# Fitting a nanobody to an archaeal AsnC/Lrp domain

A phenylalanine, set among aliphatic side chains on a β-sheet, marked the site in this design run. The target was an archaeal protein containing the ligand-binding domain of an AsnC/Lrp transcription regulator, and the binder was a nanobody (VHH). All structures and binding effects were predicted by computation, not measured.

Target sequence: MPLAFLLLNVKPGKEEDVLKALAEIKEVKEAHRVYGVYDTLVKVQADTMENLKSILNNRVKRIENITSVVSLIVTSG

Starting nanobody: QVQLQESGGGLVQAGGSLRLSCAASGSISSIDADGWYRQAPGKQREFVAISLHGKAYPAGSVKGRFTISRDNAKNTVYLQMNSLEPEDTAVYYCNVYWGYGEYWGQGTQVTVSA

Co-folded model of the target and the binder:
């Protein structure tokens, strides 16, 4: 199944709001606070690449208080 | 089929160090992402660290103490654990991602005594 990791930065003080919004999306399998240039790691998995891209562009990226997103799609080898 | 073998666990005193290894074998040409999780008795599995495109993203609870790395020539993932505390006691699992596949090791026990 198509898989992506997202690296997010979130507006300070809004981290829990973003985590709650991510939890409403069934294709979001994991979400973790991390240390580094980004503060949040998200694992997203969908049944097709087109559904994966739709979730990223129409659900995750529309969540308020996200200040940056980098998506890293896991490729078939 | 991809197979993962963890090693390097054991008993260590608080303040000590361990290096965990996770060797990948089978039909795998490269690893897209690799990570470590841990599970203490009676607790849910906890994210420890992930490496994405050569950059490491550790959980805040292990920041500055644990370092994830990879040797691509050996298809081996490492977790260097320093300044260990009794609260780090758990079974540590590696995982790797390749070709939309997610592969897990069977785990290695780490026990940190006071």
């Amino acid at each position: 199944m198509p898989l992506a990791f997202l690296l997010l930065n979130v507006k300070p003080g809004k981290e829990e709001d973003v985590l709650k919004a991510l939890a409403e999306i069934k294709e979001v399998k994991e979400a973790h606070r991390v240390y580094g240039v980004y503060d949040t790691l998200v694992k997203v998995q969908a049944d097709t690449m087109e559904n994966l891209k739709s979730i990223l562009n129409n659900r995750v990226k529309r969540i308020e208080n996200i200040t940056s997103v980098v998506s890293l799609i896991v490729t078939s080898g | 089929q991809v197979q993962l073998q963890e090693s390097g666990g054991g008993l260590v005193q608080a303040g000590g160090s361990l290096r965990l290894s996770c060797a990948a074998s089978g039909s795998i040409s490269s690893i897209d992402a690799d990570g470590w999780y841990r599970q203490a008795p009676g607790k849910q599995r906890e994210f420890v660290a992930i490496s994405l495109h050569g950059k490491a993203y550790p959980a805040g609870s292990v920041k500055g103490r644990f370092t994830i790395s990879r040797d691509n020539a050996k298809n081996t993932v490492y977790l260097q654990m320093n300044s260990l505390e009794p609260e780090d006691t758990a079974v540590y699992y590696c995982n790797v991602y390749w070709g939309y596949g997610e592969y897990w090791g069977q785990g290695t026990q780490v026990t940190v005594s006071a």

Numbering is sequential along each chain rather than by an antibody scheme, and residues are the binder's unless marked as the target's.

Initially, Ile50 and Leu52 in CDR2 and Tyr97 in CDR3 surrounded that phenylalanine, target Phe5. Framework Tyr37 hydrogen-bonded to target Glu30, while Glu102 formed a salt bridge with target Lys43. Each trial applied substitutions to the best design so far, the incumbent.

## Trial 1

Leu52Ile/Pro58Ala was predicted to strengthen binding and became the incumbent. Ile52 kept target Phe5 and Leu72 but lost target Leu7, while Ala58 preserved the backbone hydrogen bond to target Tyr35. Packing was also lost elsewhere, so the contacts did not explain the gain.

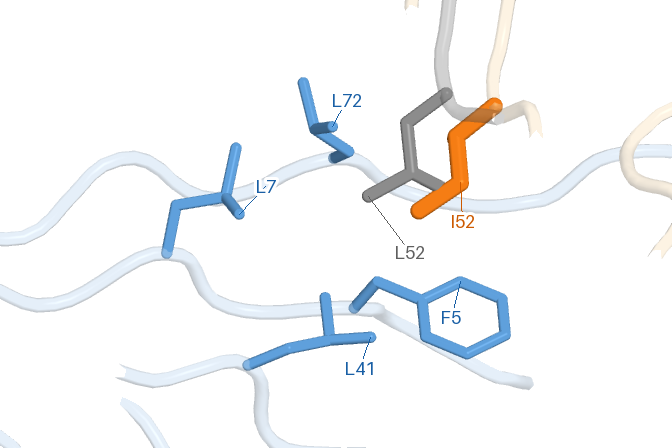
Leu52Ile beside target Phe5, Leu7 and Leu72, with the old side chain gray, the new one orange and target residues blue. In every panel, a dashed line is a polar contact in that particular model; a bond that most other predictions lack is treated as absent in the text.

## Trial 2

Tyr100Trp/Glu102Tyr was predicted to weaken binding greatly. Tryptophan reached beyond target Met1 and Pro2 and hydrogen-bonded to the backbone of target Val74. Tyr102, however, only grazed target Lys43. Losing that salt bridge may have been costly, though the pair could not establish this.

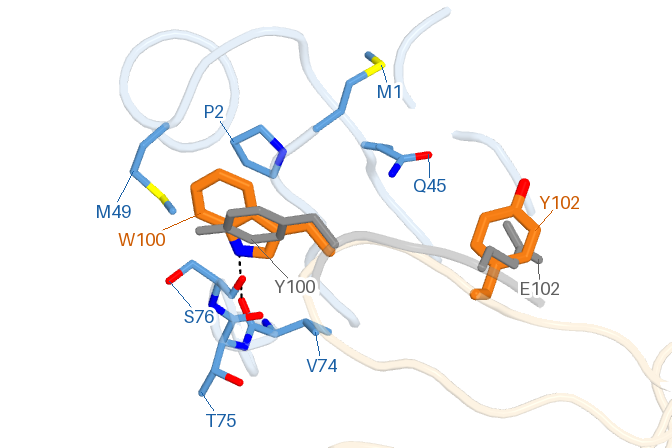
Tyr100Trp/Glu102Tyr with target Met1, Pro2, Met49 and Val74.

## Trial 3

Ile52Val/Tyr100Gln was predicted to be tolerated, without displacing the incumbent. Valine kept isoleucine's partners. Gln100 traded aromatic packing for a backbone hydrogen bond with target Met1 and contact with target Gly77, and His53 bonded to the backbone of target Ile73. Gains and losses may have balanced.

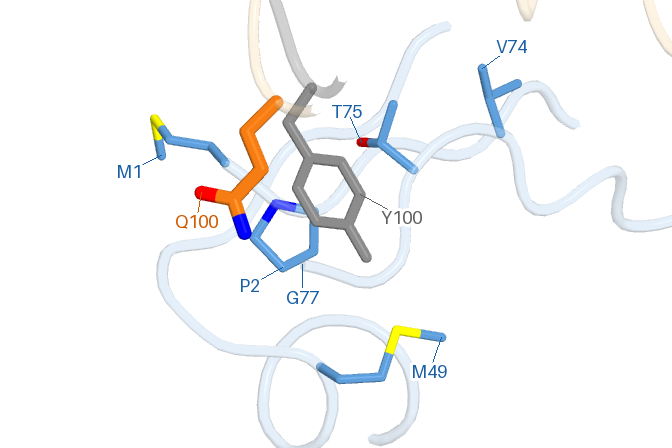
Tyr100Gln near target Met1, Pro2 and Gly77.

## Trial 4

With His53Ile/Tyr100Lys, the modelled interface deteriorated. Ile53 settled against target Leu72, but Lys100 found no stable partner. A flexible, charged chain was probably a poor replacement for the ring covering target Met1 and Pro2.

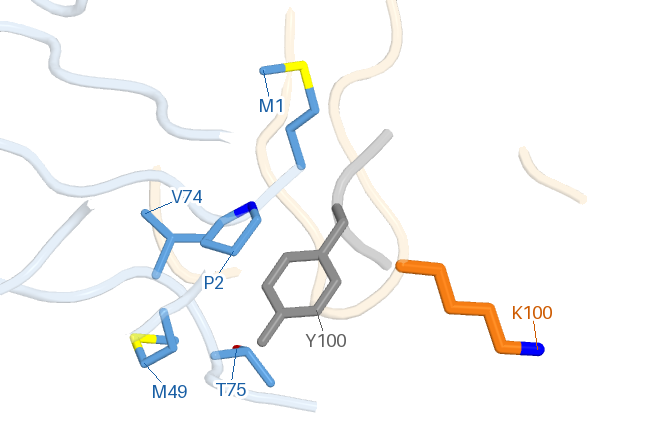
Tyr100Lys near target Met1, Pro2 and Val74.

## Trial 5

Tyr57Val/Tyr100Trp was predicted to improve binding, and both substitutions were carried forward. Val57 met target Leu7 and Val34, a compact hydrophobic match. Trp100 spanned both ends of the target chain and hydrogen-bonded to the backbone of target Val74, while Gly60 gained a backbone bond with target Arg33. Neither substitution earned sole credit, but Glu102Tyr now looked the likelier culprit in trial 2.

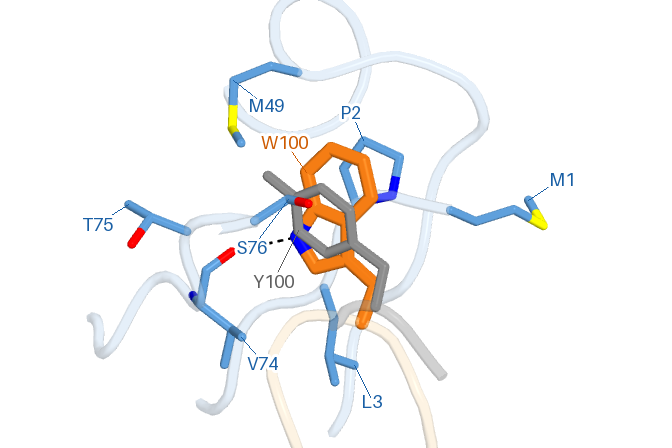
Tyr100Trp among target Met1, Pro2, Val74 and Ser76.

## Trial 6

Ile50Glu/Val57Trp was predicted to be severely damaging. The nanobody could not be placed reliably, leaving its new contacts unknown. Plausibly, burying a carboxylate against target Phe5 and Leu41 was too costly, or tryptophan crowded target Leu7 and Val34.

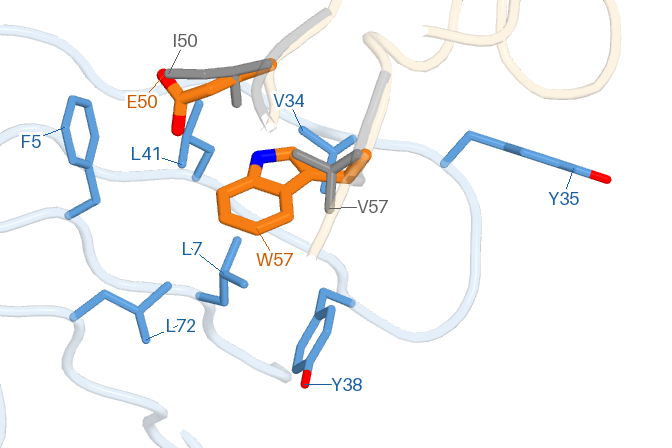
Ile50Glu/Val57Trp laid onto the incumbent's pose, with target Phe5, Leu7, Val34 and Leu41.

## Trial 7

Ile50Tyr/Ala59Asp left predicted binding about the same and was not kept. Tyr50 still lay against target Phe5 and Leu41, suggesting room for a ring, and position 59 remained peripheral. Gly60 lost its backbone bond, perhaps offset by added packing from Phe47 and His53.

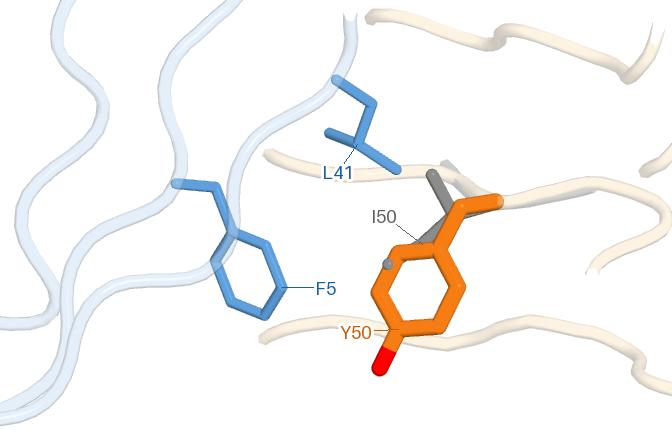
Ile50Tyr beside target Phe5 and Leu41.

## Trial 8

Ile50Leu/Tyr97Trp was predicted to impair binding. Leu50 retained isoleucine's partners. Trp97 stayed on target Leu3 and Phe5 but lost both packing and a hydrogen bond with target Lys43. Either that loss or leucine's different branching could have been responsible.

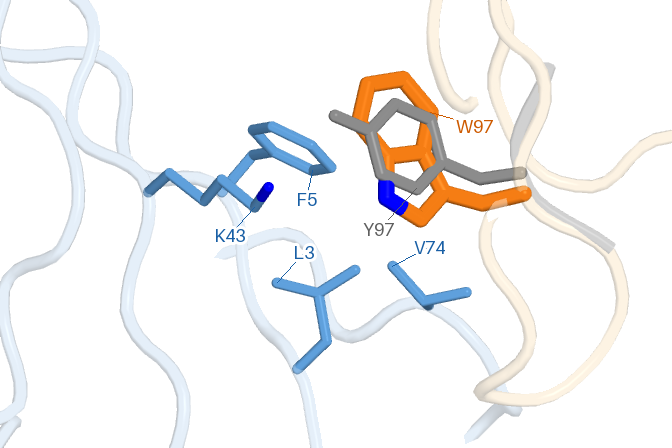
Tyr97Trp with target Leu3, Phe5 and Lys43.

## Trial 9

Ile52Leu/Trp100Leu was predicted to weaken binding. Leu52 regained target Leu7, but Leu100 only brushed the target's termini. Leucine has neither the broad face nor the NH donor of an indole, which probably mattered, although position 52 may have contributed.

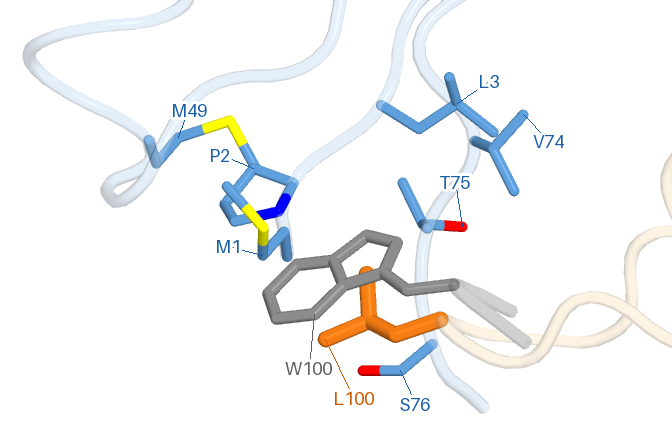
Trp100Leu near target Met1, Pro2, Val74 and Ser76.

## Trial 10

Ile52Val alone was predicted to be neutral, so isoleucine stayed. Valine still reached target Phe5 and Leu72, and His53 also moved against the latter. Isoleucine's extra carbon seemed dispensable.

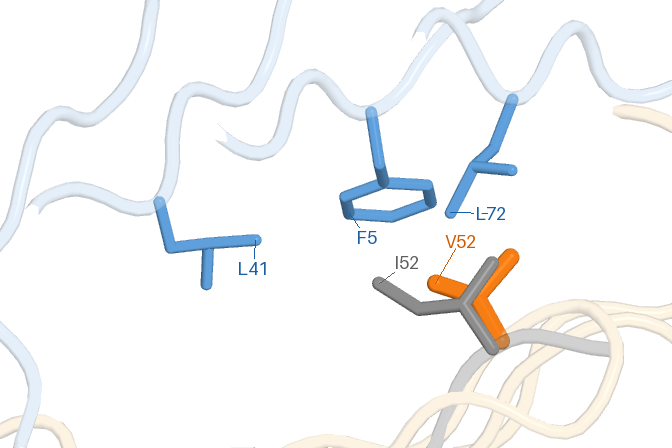
Ile52Val beside target Phe5, Leu41 and Leu72.

## Trial 11

Lys55Ile was predicted to be tolerated, and the incumbent stood. Lysine in this CDR2 position had rested on target Leu7 and Leu72, presumably through its hydrocarbon stem. Isoleucine kept only the latter contact, at no evident cost.

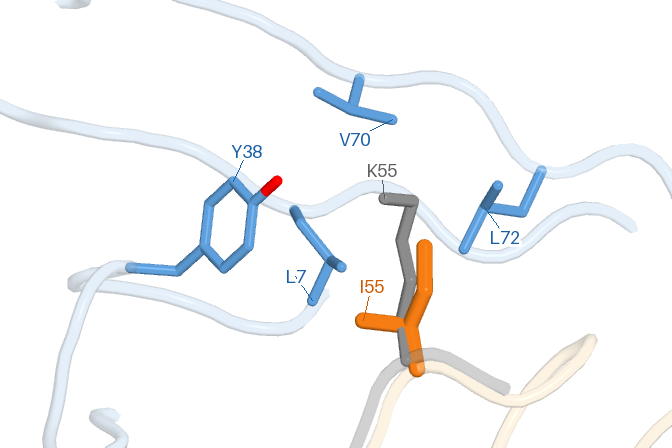
Lys55Ile near target Leu7, Val70 and Leu72.

## Trial 12

Ile52Thr/Tyr97Arg made little difference to predicted binding and was not adopted. Thr52 lost target Leu72, while Arg97 lost target Phe5 and put positive charge near target Lys43. His53 gained packing and a hydrogen bond, but the contacts did not fully explain so mild a result.

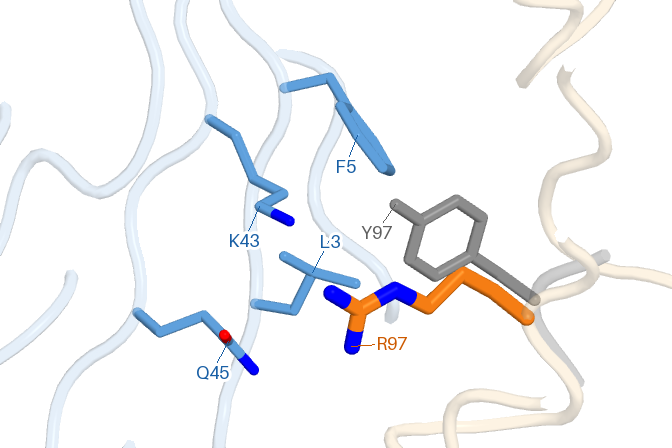
Tyr97Arg with target Leu3, Phe5 and Lys43.

## Trial 13

With Ile31Leu, the modelled interface improved, giving a new incumbent. Neither side chain at this CDR1 position touched the target consistently. Yet Trp100 gained contact with target Gly77 and a hydrogen bond to the backbone of target Ser76, suggesting an indirect effect through loop conformation.

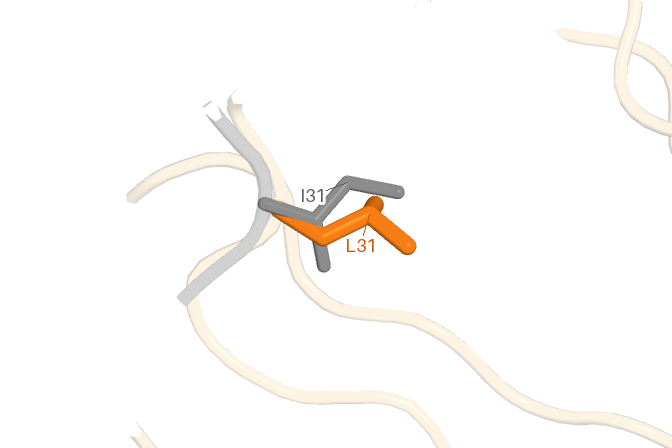
Ile31Leu, with no target residue close enough to draw.

## Trial 14

Trp100Lys was predicted to be damaging. Lysine touched only target Gly77, giving up the other terminal packing and the hydrogen bonds to the backbone of target Val74 and Ser76. This single substitution isolated the importance of position 100 and supported the reading of trial 4.

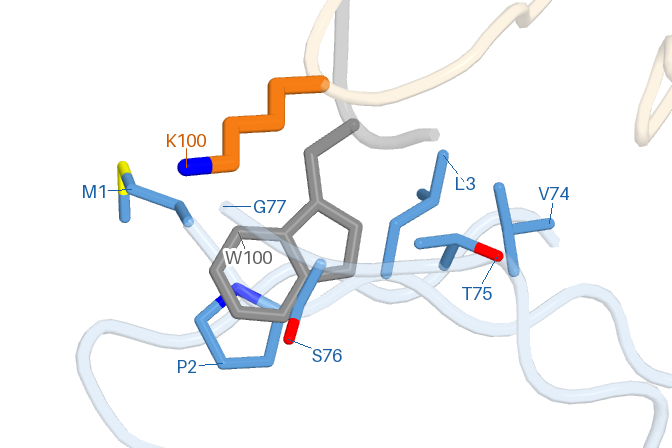
Trp100Lys near target Met1, Val74, Ser76 and Gly77.

## Trial 15

Asp32Asn/Lys55Ser was predicted to impair binding. Asn32 remained on target Val74, but Ser55 lost lysine's contacts, which by now comprised target Leu7, Val70 and Leu72. Trp100 also lost its bond to target Ser76. Since isoleucine had been tolerated, position 55 may have needed nonpolar reach more than charge.

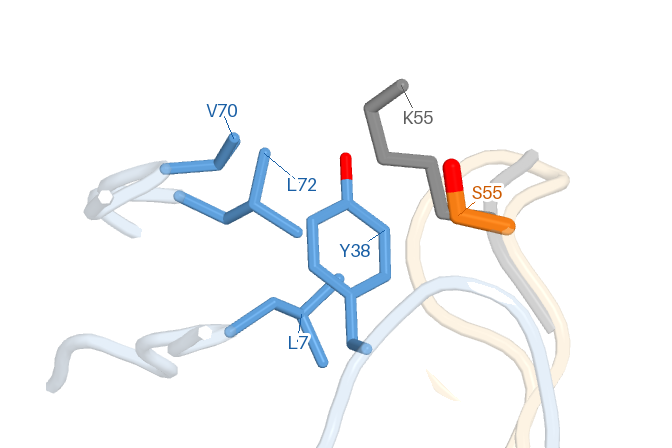
Lys55Ser near target Leu7, Val70 and Leu72.

## Trial 16

After Ala33Tyr/Ile50Phe, the modelled interface deteriorated. Both new rings met target Phe5, and Tyr33 also reached target Val74, but Asp32, Lys55 and Val57 each lost a partner. Despite some new contacts elsewhere, adding two rings around one target side chain may have disturbed the fit.

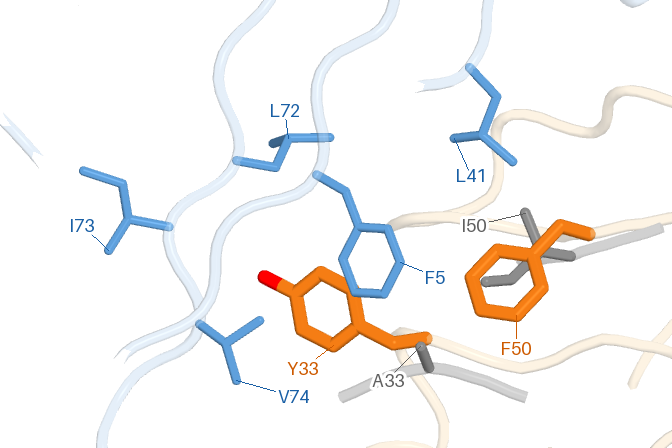
Ala33Tyr/Ile50Phe with target Phe5, Leu41 and Val74.

## Trial 17

Lys55Ile/Trp100Tyr was predicted to weaken binding. Ile55 kept only target Leu72. Tyr100 covered much the same surface as tryptophan but made neither hydrogen bond. Because Lys55Ile had been neutral on an earlier incumbent, position 100 was the likelier cause.

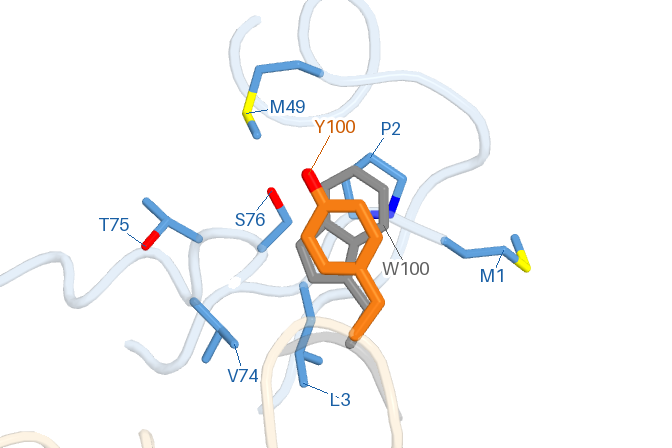
Trp100Tyr among target Met1, Pro2, Val74 and Ser76.

## Trial 18

Tyr97Trp alone was predicted to be tolerated, though it was not kept. Tryptophan lay against target Leu3, Phe5 and Lys43 without tyrosine's hydrogen bond, so that bond appeared dispensable. This shifted suspicion in trial 8 toward Ile50Leu or the combination, although the incumbent had since changed.

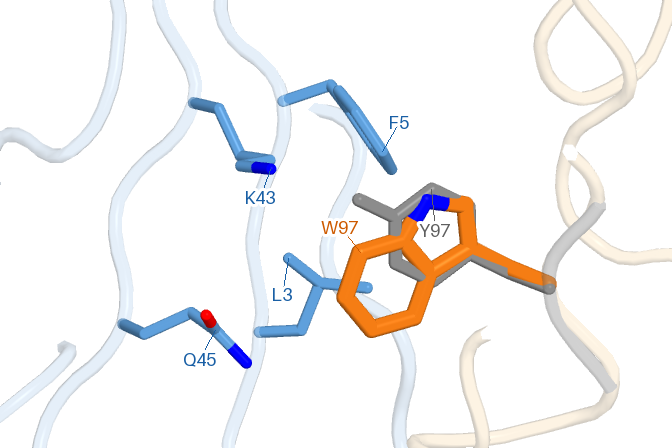
Tyr97Trp beside target Leu3, Phe5, Lys43 and Gln45.

## Trial 19

Ile52Val/Ala58Lys was predicted to impair binding. Valine kept the same partners, and Lys58 added packing to its backbone bond with target Tyr35. However, the bonds from Gly60 to target Arg33 and from Trp100 to target Ser76 disappeared. Valine's earlier neutrality pointed toward lysine as the cause.

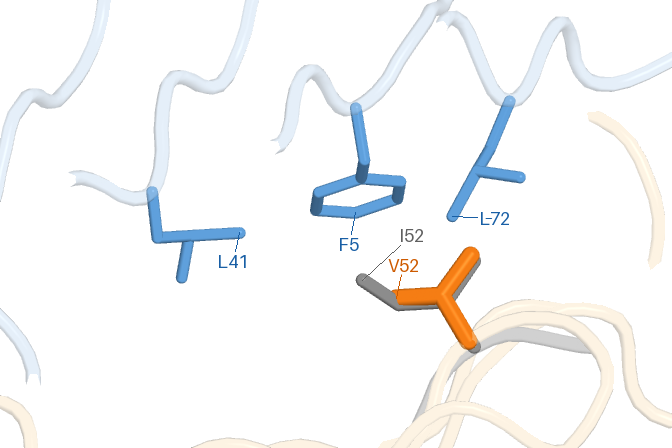
Ile52Val with target Phe5, Leu41 and Leu72.

## The final design

The best design came from trial 13. It carried Ile31Leu/Leu52Ile/Tyr57Val/Pro58Ala/Tyr100Trp and was predicted to bind far better than the starting nanobody.

Final sequence: QVQLQESGGGLVQAGGSLRLSCAASGSISSLDADGWYRQAPGKQREFVAISIHGKAVAAGSVKGRFTISRDNAKNTVYLQMNSLEPEDTAVYYCNVYWGWGEYWGQGTQVTVSA

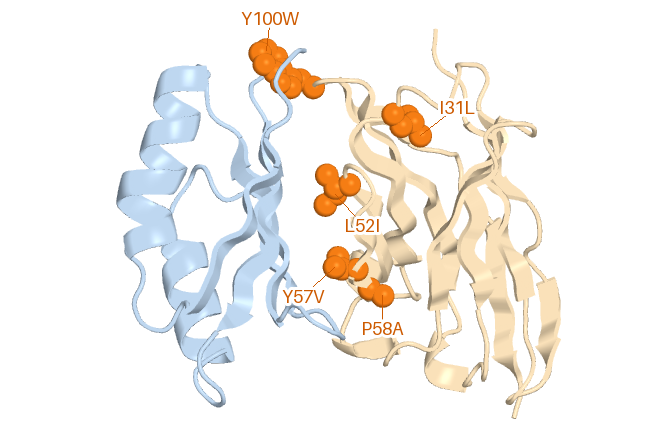
The final complex, with the target pale blue, the binder pale orange and side chains that differ from the start as orange spheres.

## What this target wants from a binder

The predictions favored nonpolar cover for target Phe5, Leu7, Leu41 and Leu72, supplied by a small Ala33, β-branched residues at 50, 52 and 57, and a side chain with hydrocarbon reach at 55. At the target's termini they favored Trp100, combining broad packing with hydrogen bonds to the backbone, apparently helped from a distance by Leu31. Position 97 was more permissive.

Around this core, the favored design kept Tyr37 on target Glu30, acidic Glu102 on target Lys43, and backbone bonds from Ala58 and Gly60 to target Tyr35 and Arg33.

The predictions argued most directly against lysine at 100. With less certainty, because the substitutions came in pairs, they also disfavored leucine or tyrosine at 100, tyrosine at 102, glutamate or leucine at 50, serine at 55, tryptophan at 57, lysine at 58, and simultaneous rings at 33 and 50.